The starting design was a helical minibinder of 77 residues, modelled against the molybdopterin synthase sulfur carrier subunit from a Marinimicrobia bacterium.

Target sequence: MIKVTIKCFSQVKYALGTDELTLEFEMGKTTSQLEQLIREKAHGKLDGISLRVAVNQKYVPNEVELKDGDEVAFIPPVQGG

Starting design: SLALRILRSILEELRDEDGFDASDEKIDAFLRSIEATGRPFSQISRARLERILAQTFAPAAVDWLADQMLYFARRHQ

Computed backbone of the complex, before any changes:
Amino acid sequence: MIKVTIKCFSQVKYALGTDELTLEFEMGKTTSQLEQLIREKAHGKLDGISLRVAVNQKYVPNEVELKDGDEVAFIPPVQGG
Amino acid sequence: SLALRILRSILEELRDEDGFDASDEKIDAFLRSIEATGRPFSQISRARLERILAQTFAPAAVDWLADQMLYFARRHQ
Repeated sequence: MIKVTIKCFSQVKYALGTDELTLEFEMGKTTSQLEQLIREKAHGKLDGISLRVAVNQKYVPNEVELKDGDEVAFIPPVQGG
Repeated sequence: SLALRILRSILEELRDEDGFDASDEKIDAFLRSIEATGRPFSQISRARLERILAQTFAPAAVDWLADQMLYFARRHQ
């Protein structure tokens, strides 16, 4: 089991009702699988919203395997303009 | 400084997204206001950052920008 901290910003924060949560799951899970879980927890509130993924404060261009102690952020597009 | 370069990079990347208005003039004005605080970026409160952002950028973007800037640049002085 690995423990991952998710930092929630903007629409993700509003959809989940928190700016941070911690999840435990099996070794070998990826950022894409975590994103799917986050979208399920949001109960459709993030549908149609693209998310960029950052691990340990760096954007990752492709999915990566999660490690124990990782911090992951799902970052929605800027609004306004 | 490294923090200021990160802040500039965040704003420059947004120029290409959804009509966000981040001209070089606006970016420069914002960074000058950050420097004018006389403090390292890590010591600037979120409330102060939001007020500085609101001087230059649309109110709807302020929360998003503050989130990104604090998340990506806070570890740097």

The binder's fourth helix lay across the target's strands. Its Y71 and F72 rested on a patch including target F9, Q57 and I75, while its D63 and D67 reached a target helix at Y14 and K13. Binder L14, F20 and W64 gathered around V78 in the target's C-terminal tail. Every structure and outcome described here was computed, and none was measured. Each variant made one replacement in the template, the best design up to that point.

The first variant, Y71N, changed a helix 4 tyrosine that lay against target K7, F9, Q57, E71 and A73, with hydrogen bonds to E71 and Q57. It was a far poorer predicted binder. It could not be placed reliably on the target, so its contacts were unknown, but asparagine was probably too small and polar to cover the surface beneath the ring.

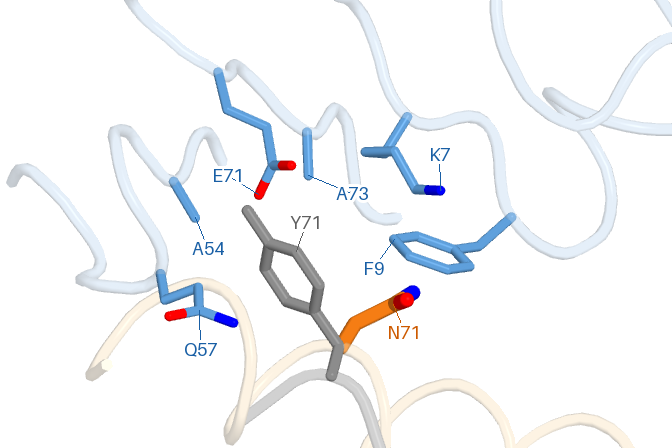
Y71N laid onto the earlier design's pose, with the old side chain in gray, the new one in orange and target residues including F9, Q57 and E71 in blue. Only one of the repeated predictions is pictured each time, with dashes for its possible hydrogen bonds; only those that persist from model to model count as bonds in the text.

W64L replaced the helix 4 tryptophan that touched target P77 and V78 and hydrogen-bonded to the backbone of P76 and P77. Predicted affinity was about the same, and the template kept W64. Leucine lost the hydrogen bonds but nestled against target S10, P76, P77 and V78. Binder E17 also gained a salt bridge with target R52 and contacts with the tail, which may have offset the loss.

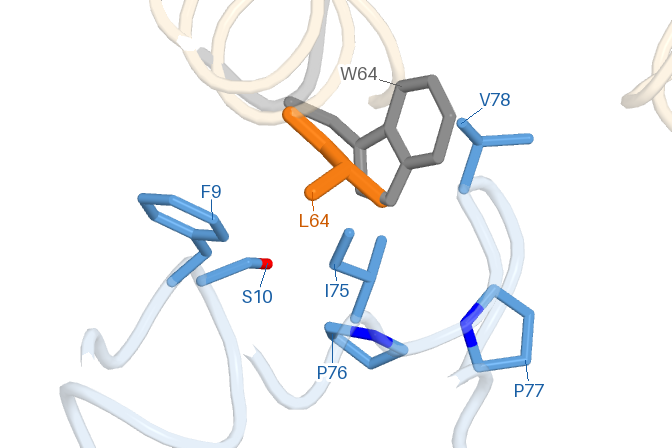
W64L beside target S10, P76, P77 and V78.

Next door, D63H exchanged an aspartate that hydrogen-bonded to target Y14. The variant was predicted to bind about as tightly as the template and was not carried forward. Histidine found no lasting partner, suggesting that this hydrogen bond alone contributed little.

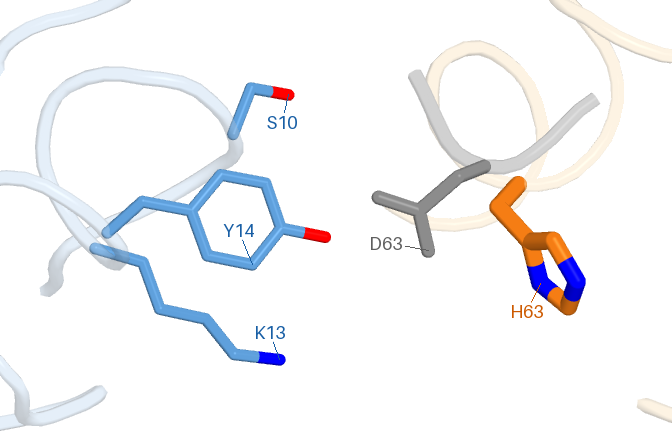
D63H with target S10, K13 and Y14.

W64N put a small amide in place of the tryptophan lying along target P76, P77 and V78. Predicted affinity increased, and this variant became the template. Asparagine preserved the hydrogen bonds to the tail's backbone and the contact with V78, and added a hydrogen bond to target S10. Binder L65 now met target V78, Q68 met target F9, and D67 bonded to the backbone of target S10. An amide can both donate and accept hydrogen bonds, and its small size may have let the helix settle closer.

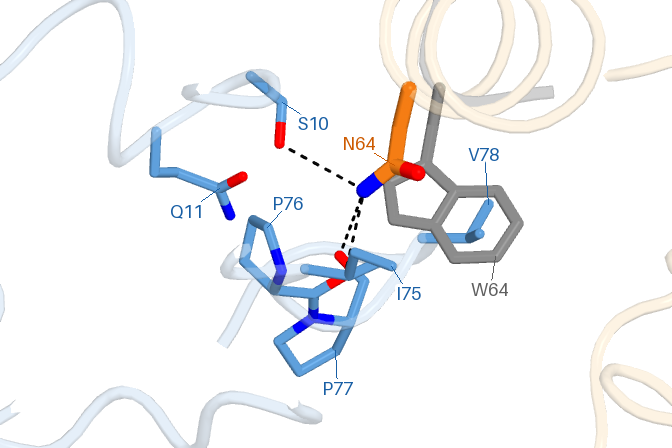
W64N among target S10, P76, P77 and V78.

Y71K placed lysine where the tyrosine had covered target F9, Q57, E71 and A73. This variant was expected to be a much weaker binder. No trustworthy binding arrangement emerged. Although lysine could in principle pair with target E71, a flexible charged chain was apparently no substitute for a broad ring.

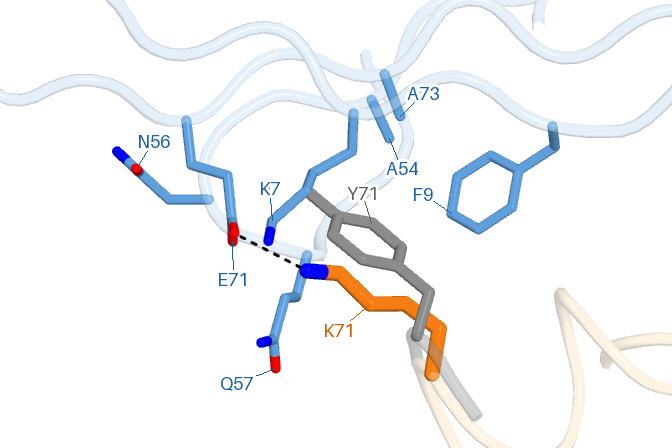
Y71K near target K7, F9, Q57, E71 and A73.

R75D reversed the charge of a loop residue just beyond helix 4, which in this template only grazed target Q57. The variant was predicted to bind more tightly, and D75 was kept. Aspartate also just brushed Q57, so direct contacts did not explain the gain.

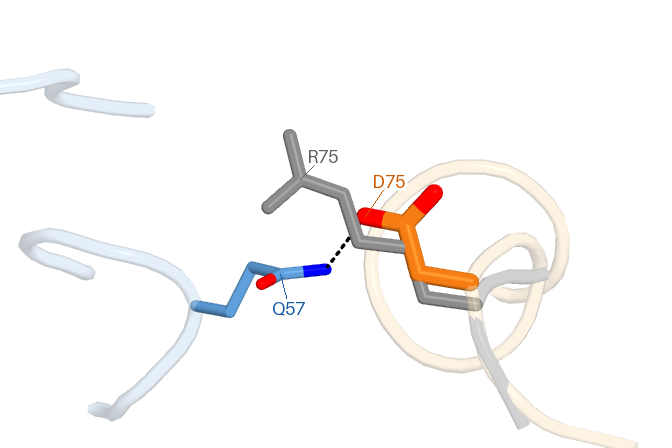
R75D next to target Q57.

N64F substituted phenylalanine for the asparagine that hydrogen-bonded to target S10 and the backbone of P76 and P77. Predicted affinity decreased sharply. The ring touched target I75, P77 and V78 but could not make those bonds, and the bonds from binder D63 to target Y14 and from binder D67 to target S10 also disappeared. Its bulk seemed to disturb the neighboring polar network.

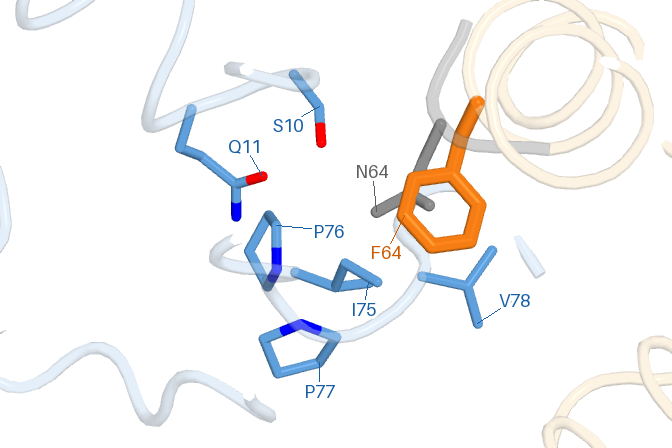
N64F with target S10, I75, P77 and V78.

D63W replaced an aspartate that by now had a salt bridge with target K13 as well as its hydrogen bond to Y14. The result was a much poorer predicted binder. Tryptophan leaned on target S10 instead. Despite some new contacts elsewhere, binder D67 lost its own bridge to K13, and binder Q68 left target F9. Losing the charge pairing around K13 while accommodating a large ring probably cost more than histidine had in the earlier template.

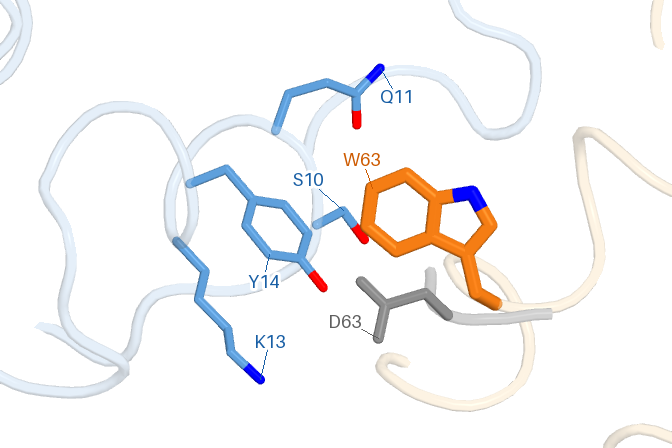
D63W beside target S10, K13 and Y14.

One helical turn along, D67S shortened an aspartate that touched target F9, bonded to the backbone of S10 and paired with K13. Predicted affinity was essentially unchanged, and D67 stayed. Serine retained only the F9 contact, so the polar interactions here appeared dispensable, perhaps because binder D63 could still pair with K13.

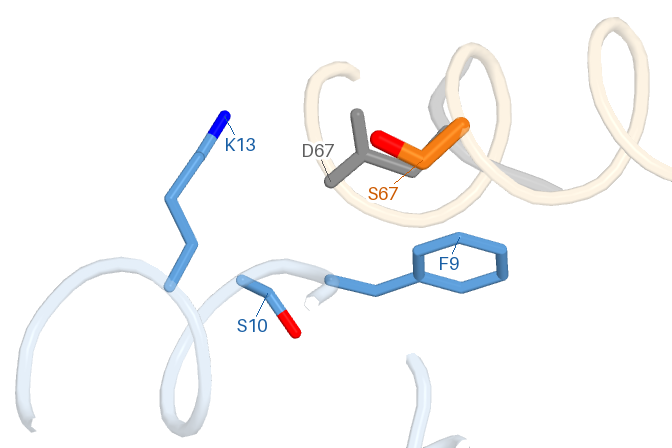
D67S with target F9, S10 and K13.

D67I put isoleucine at the same site, where aspartate met target F9, S10 and K13. It was predicted to bind far more weakly, and its position on the target was uncertain. Since serine had shown that the charge could go, the likelier problem was a bulky, branched hydrophobic group in a tight polar space.

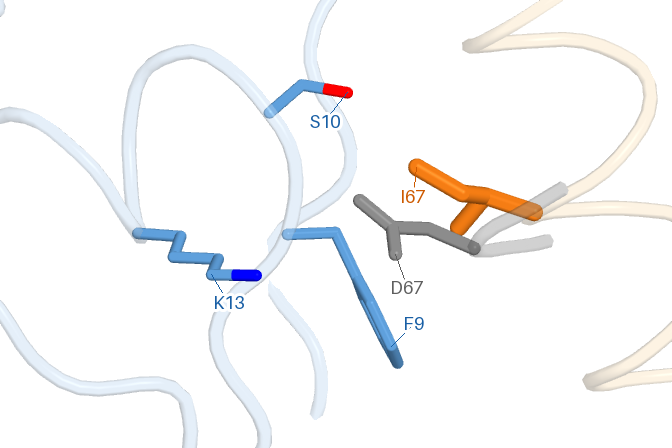
D67I near target F9, S10 and K13.

On helix 1, E13R reversed the charge of a glutamate that formed a salt bridge with target R52. The variant was a better predicted binder and became the template. Arginine sat near the like charge of R52, but it lay against target Y59, and binder E17 took over the salt bridge. Binder A61 also gained a backbone hydrogen bond with target Q79. These additions plausibly outweighed the repulsion, showing how a neighbor can inherit a lost interaction.

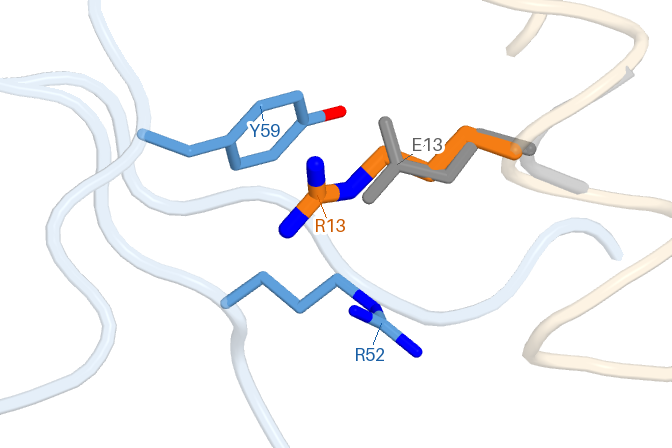
E13R with target R52 and Y59.

L14W enlarged a helix 1 leucine that rested on target V78. Predicted affinity decreased greatly. Tryptophan still touched V78, but binder N64 lost both its contact with that valine and its hydrogen bond to target S10, and binder A61 lost its bond to target Q79. The large ring probably crowded the tail out of place.

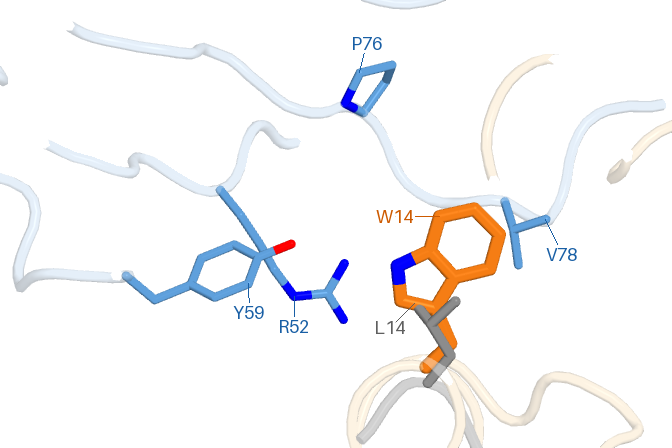
L14W among target R52, Y59, P76 and V78.

Y71G removed the side chain spanning target K7, F9, Q57, E71 and A73. This variant was expected to be a far weaker binder. Glycine kept only the hydrogen bond from its backbone to Q57. Binder F72 picked up target F9, but that apparently could not make up for the missing ring, and glycine may also have loosened the helix.

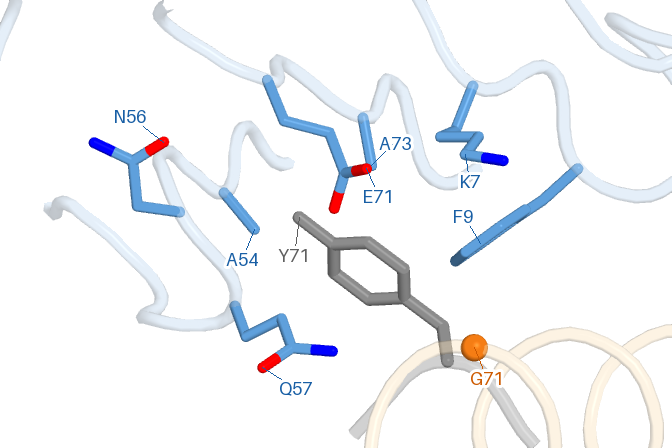
Y71G beside target K7, F9, Q57, E71 and A73.

A61I changed a helix 4 alanine whose backbone hydrogen-bonded to that of target Q79. The variant was predicted to bind more weakly. Isoleucine gave up that bond and touched target V78, while binder L65 lost its contact with the valine. Binder D18 gained contacts with the tail, but the larger side chain seemed mainly to displace existing interactions.

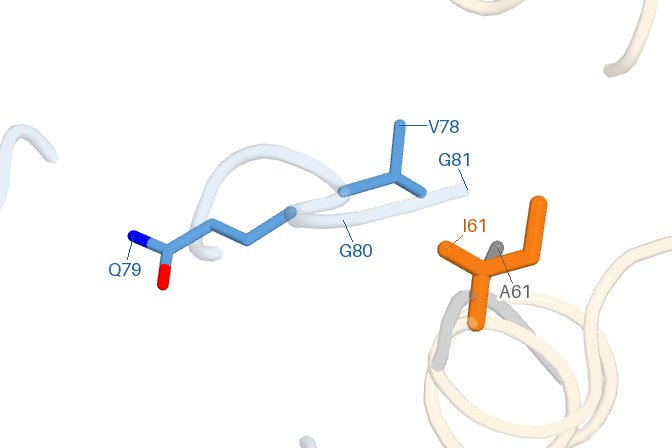
A61I along target V78, Q79, G80 and G81.

L14A trimmed the leucine against target V78 to a methyl group. Predicted affinity increased, and A14 entered the template. Alanine still reached V78, and binder D18 now touched target P77 and hydrogen-bonded to the backbone of V78, although binder A61 and D75 lost hydrogen bonds to target Q79 and Q57, respectively. Together with L14W, this suggested that the tail fitted better when given room beside helix 1.

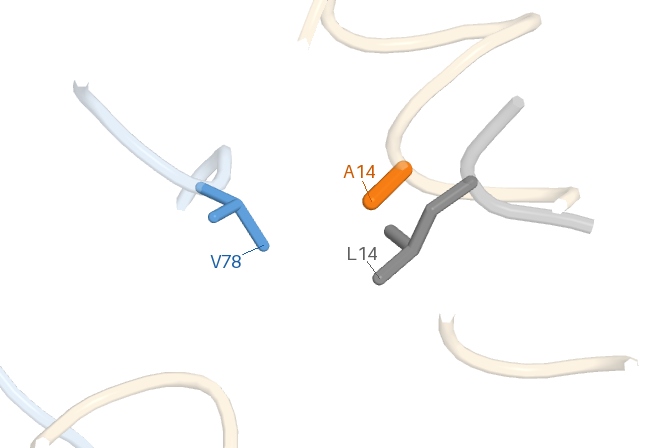
L14A next to target V78.

D63F put phenylalanine in place of the aspartate engaging target K13 and Y14. It was a far poorer predicted binder. The ring made no persistent contact with the target. As with tryptophan, the likely cost was the K13 salt bridge, which D63 had not yet formed when histidine was tolerated.

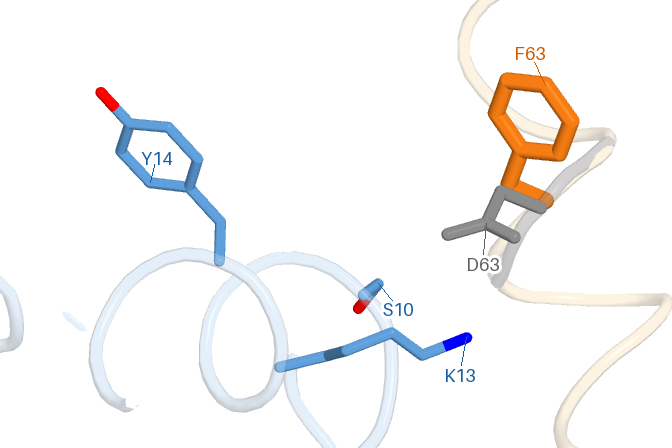
D63F with target S10, K13 and Y14.

Y71T introduced threonine where the tyrosine contacted target K7, F9, Q57, E71 and A73. Predicted affinity decreased. Threonine held on to F9 and the backbone bond to Q57, and binder F72 also reached F9. This partial cover may explain why the loss was milder than with asparagine, lysine or glycine.

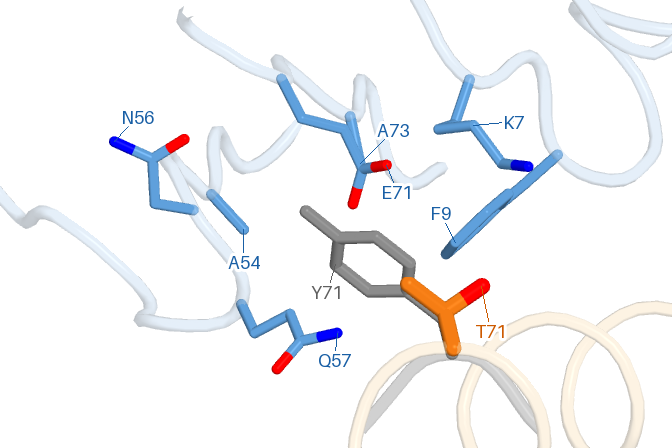
Y71T near target K7, F9, Q57, E71 and A73.

On helix 3, R46L removed a positive charge lying close to the positive K13 of the target. The variant was expected to be a weaker binder. Leucine had no stable target contact, and binder Y71 traded its hydrogen bond to the side chain of target E71 for bonds to the backbone of N56 and E71. The contacts gave no clear reason for the decline.

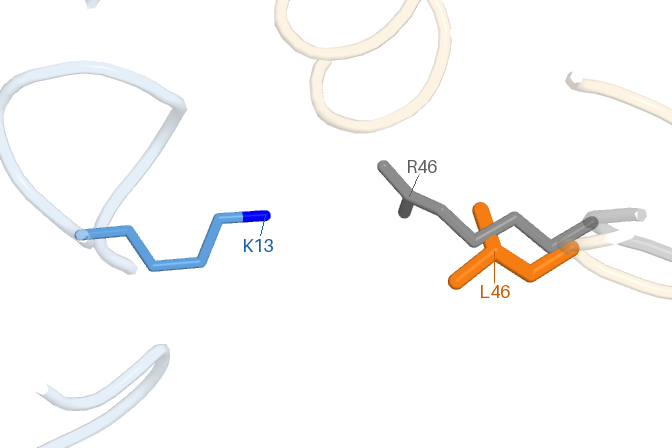
R46L with target K13.

N64Y placed tyrosine at the asparagine linking target S10 to the tail at P76, P77 and V78. It was predicted to bind much more weakly. Tyrosine touched all of these and bonded to the backbone of P76 and V78, but lost the S10 hydrogen bond. Binder D63 also lost its bond to target Y14, and binder L65 left V78. As with phenylalanine, the ring probably disrupted a fit suited to a small amide.

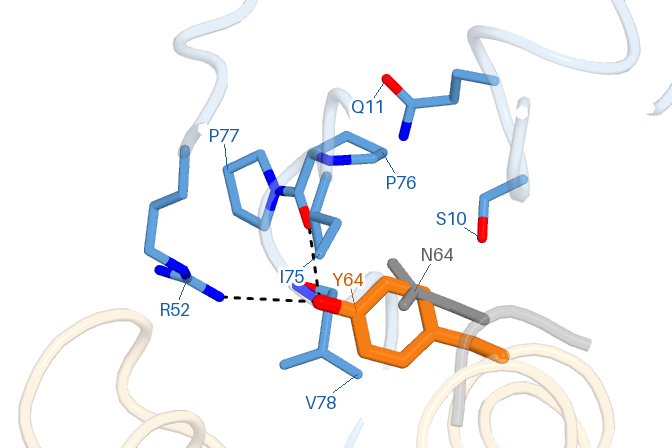
N64Y among target S10, P76, P77 and V78.

The best design overall carried E13R, L14A, W64N and R75D. It was a far better predicted binder than the starting design, and its interface was modelled with confidence.

Final design: SLALRILRSILERARDEDGFDASDEKIDAFLRSIEATGRPFSQISRARLERILAQTFAPAAVDNLADQMLYFARDHQ

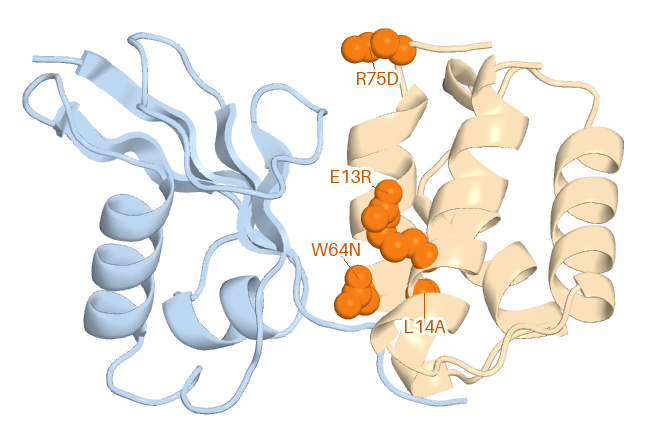
The whole final complex, with the target in pale blue, the binder in pale orange and the side chains changed by E13R, L14A, W64N and R75D as orange spheres.

The predictions favored a binder that anchored helix 4 on the target's strands through aromatic side chains. Y71 mattered most clearly, since every replacement lowered predicted affinity. Beside it, F72 covered target A54, Q57, Y59 and I75, though it was never varied. Earlier in that helix, the preference was for small polar residues: asparagine at 64 to link target S10 with the tail's backbone, aspartate at 63 to meet target K13 and Y14, and aspartate or serine at 67.

Around target V78, the predictions favored leaving room, with alanine at binder positions 14 and 61. They preferred arginine at 13 against target Y59, with binder E17 and D18 pairing with target R52, and for less evident reasons they favored binder R46 and D75. The changes to avoid were removing the ring at 71, putting phenylalanine or tryptophan at 63, returning to an aromatic residue at 64, and adding hydrophobic bulk at 14, 61 or 67.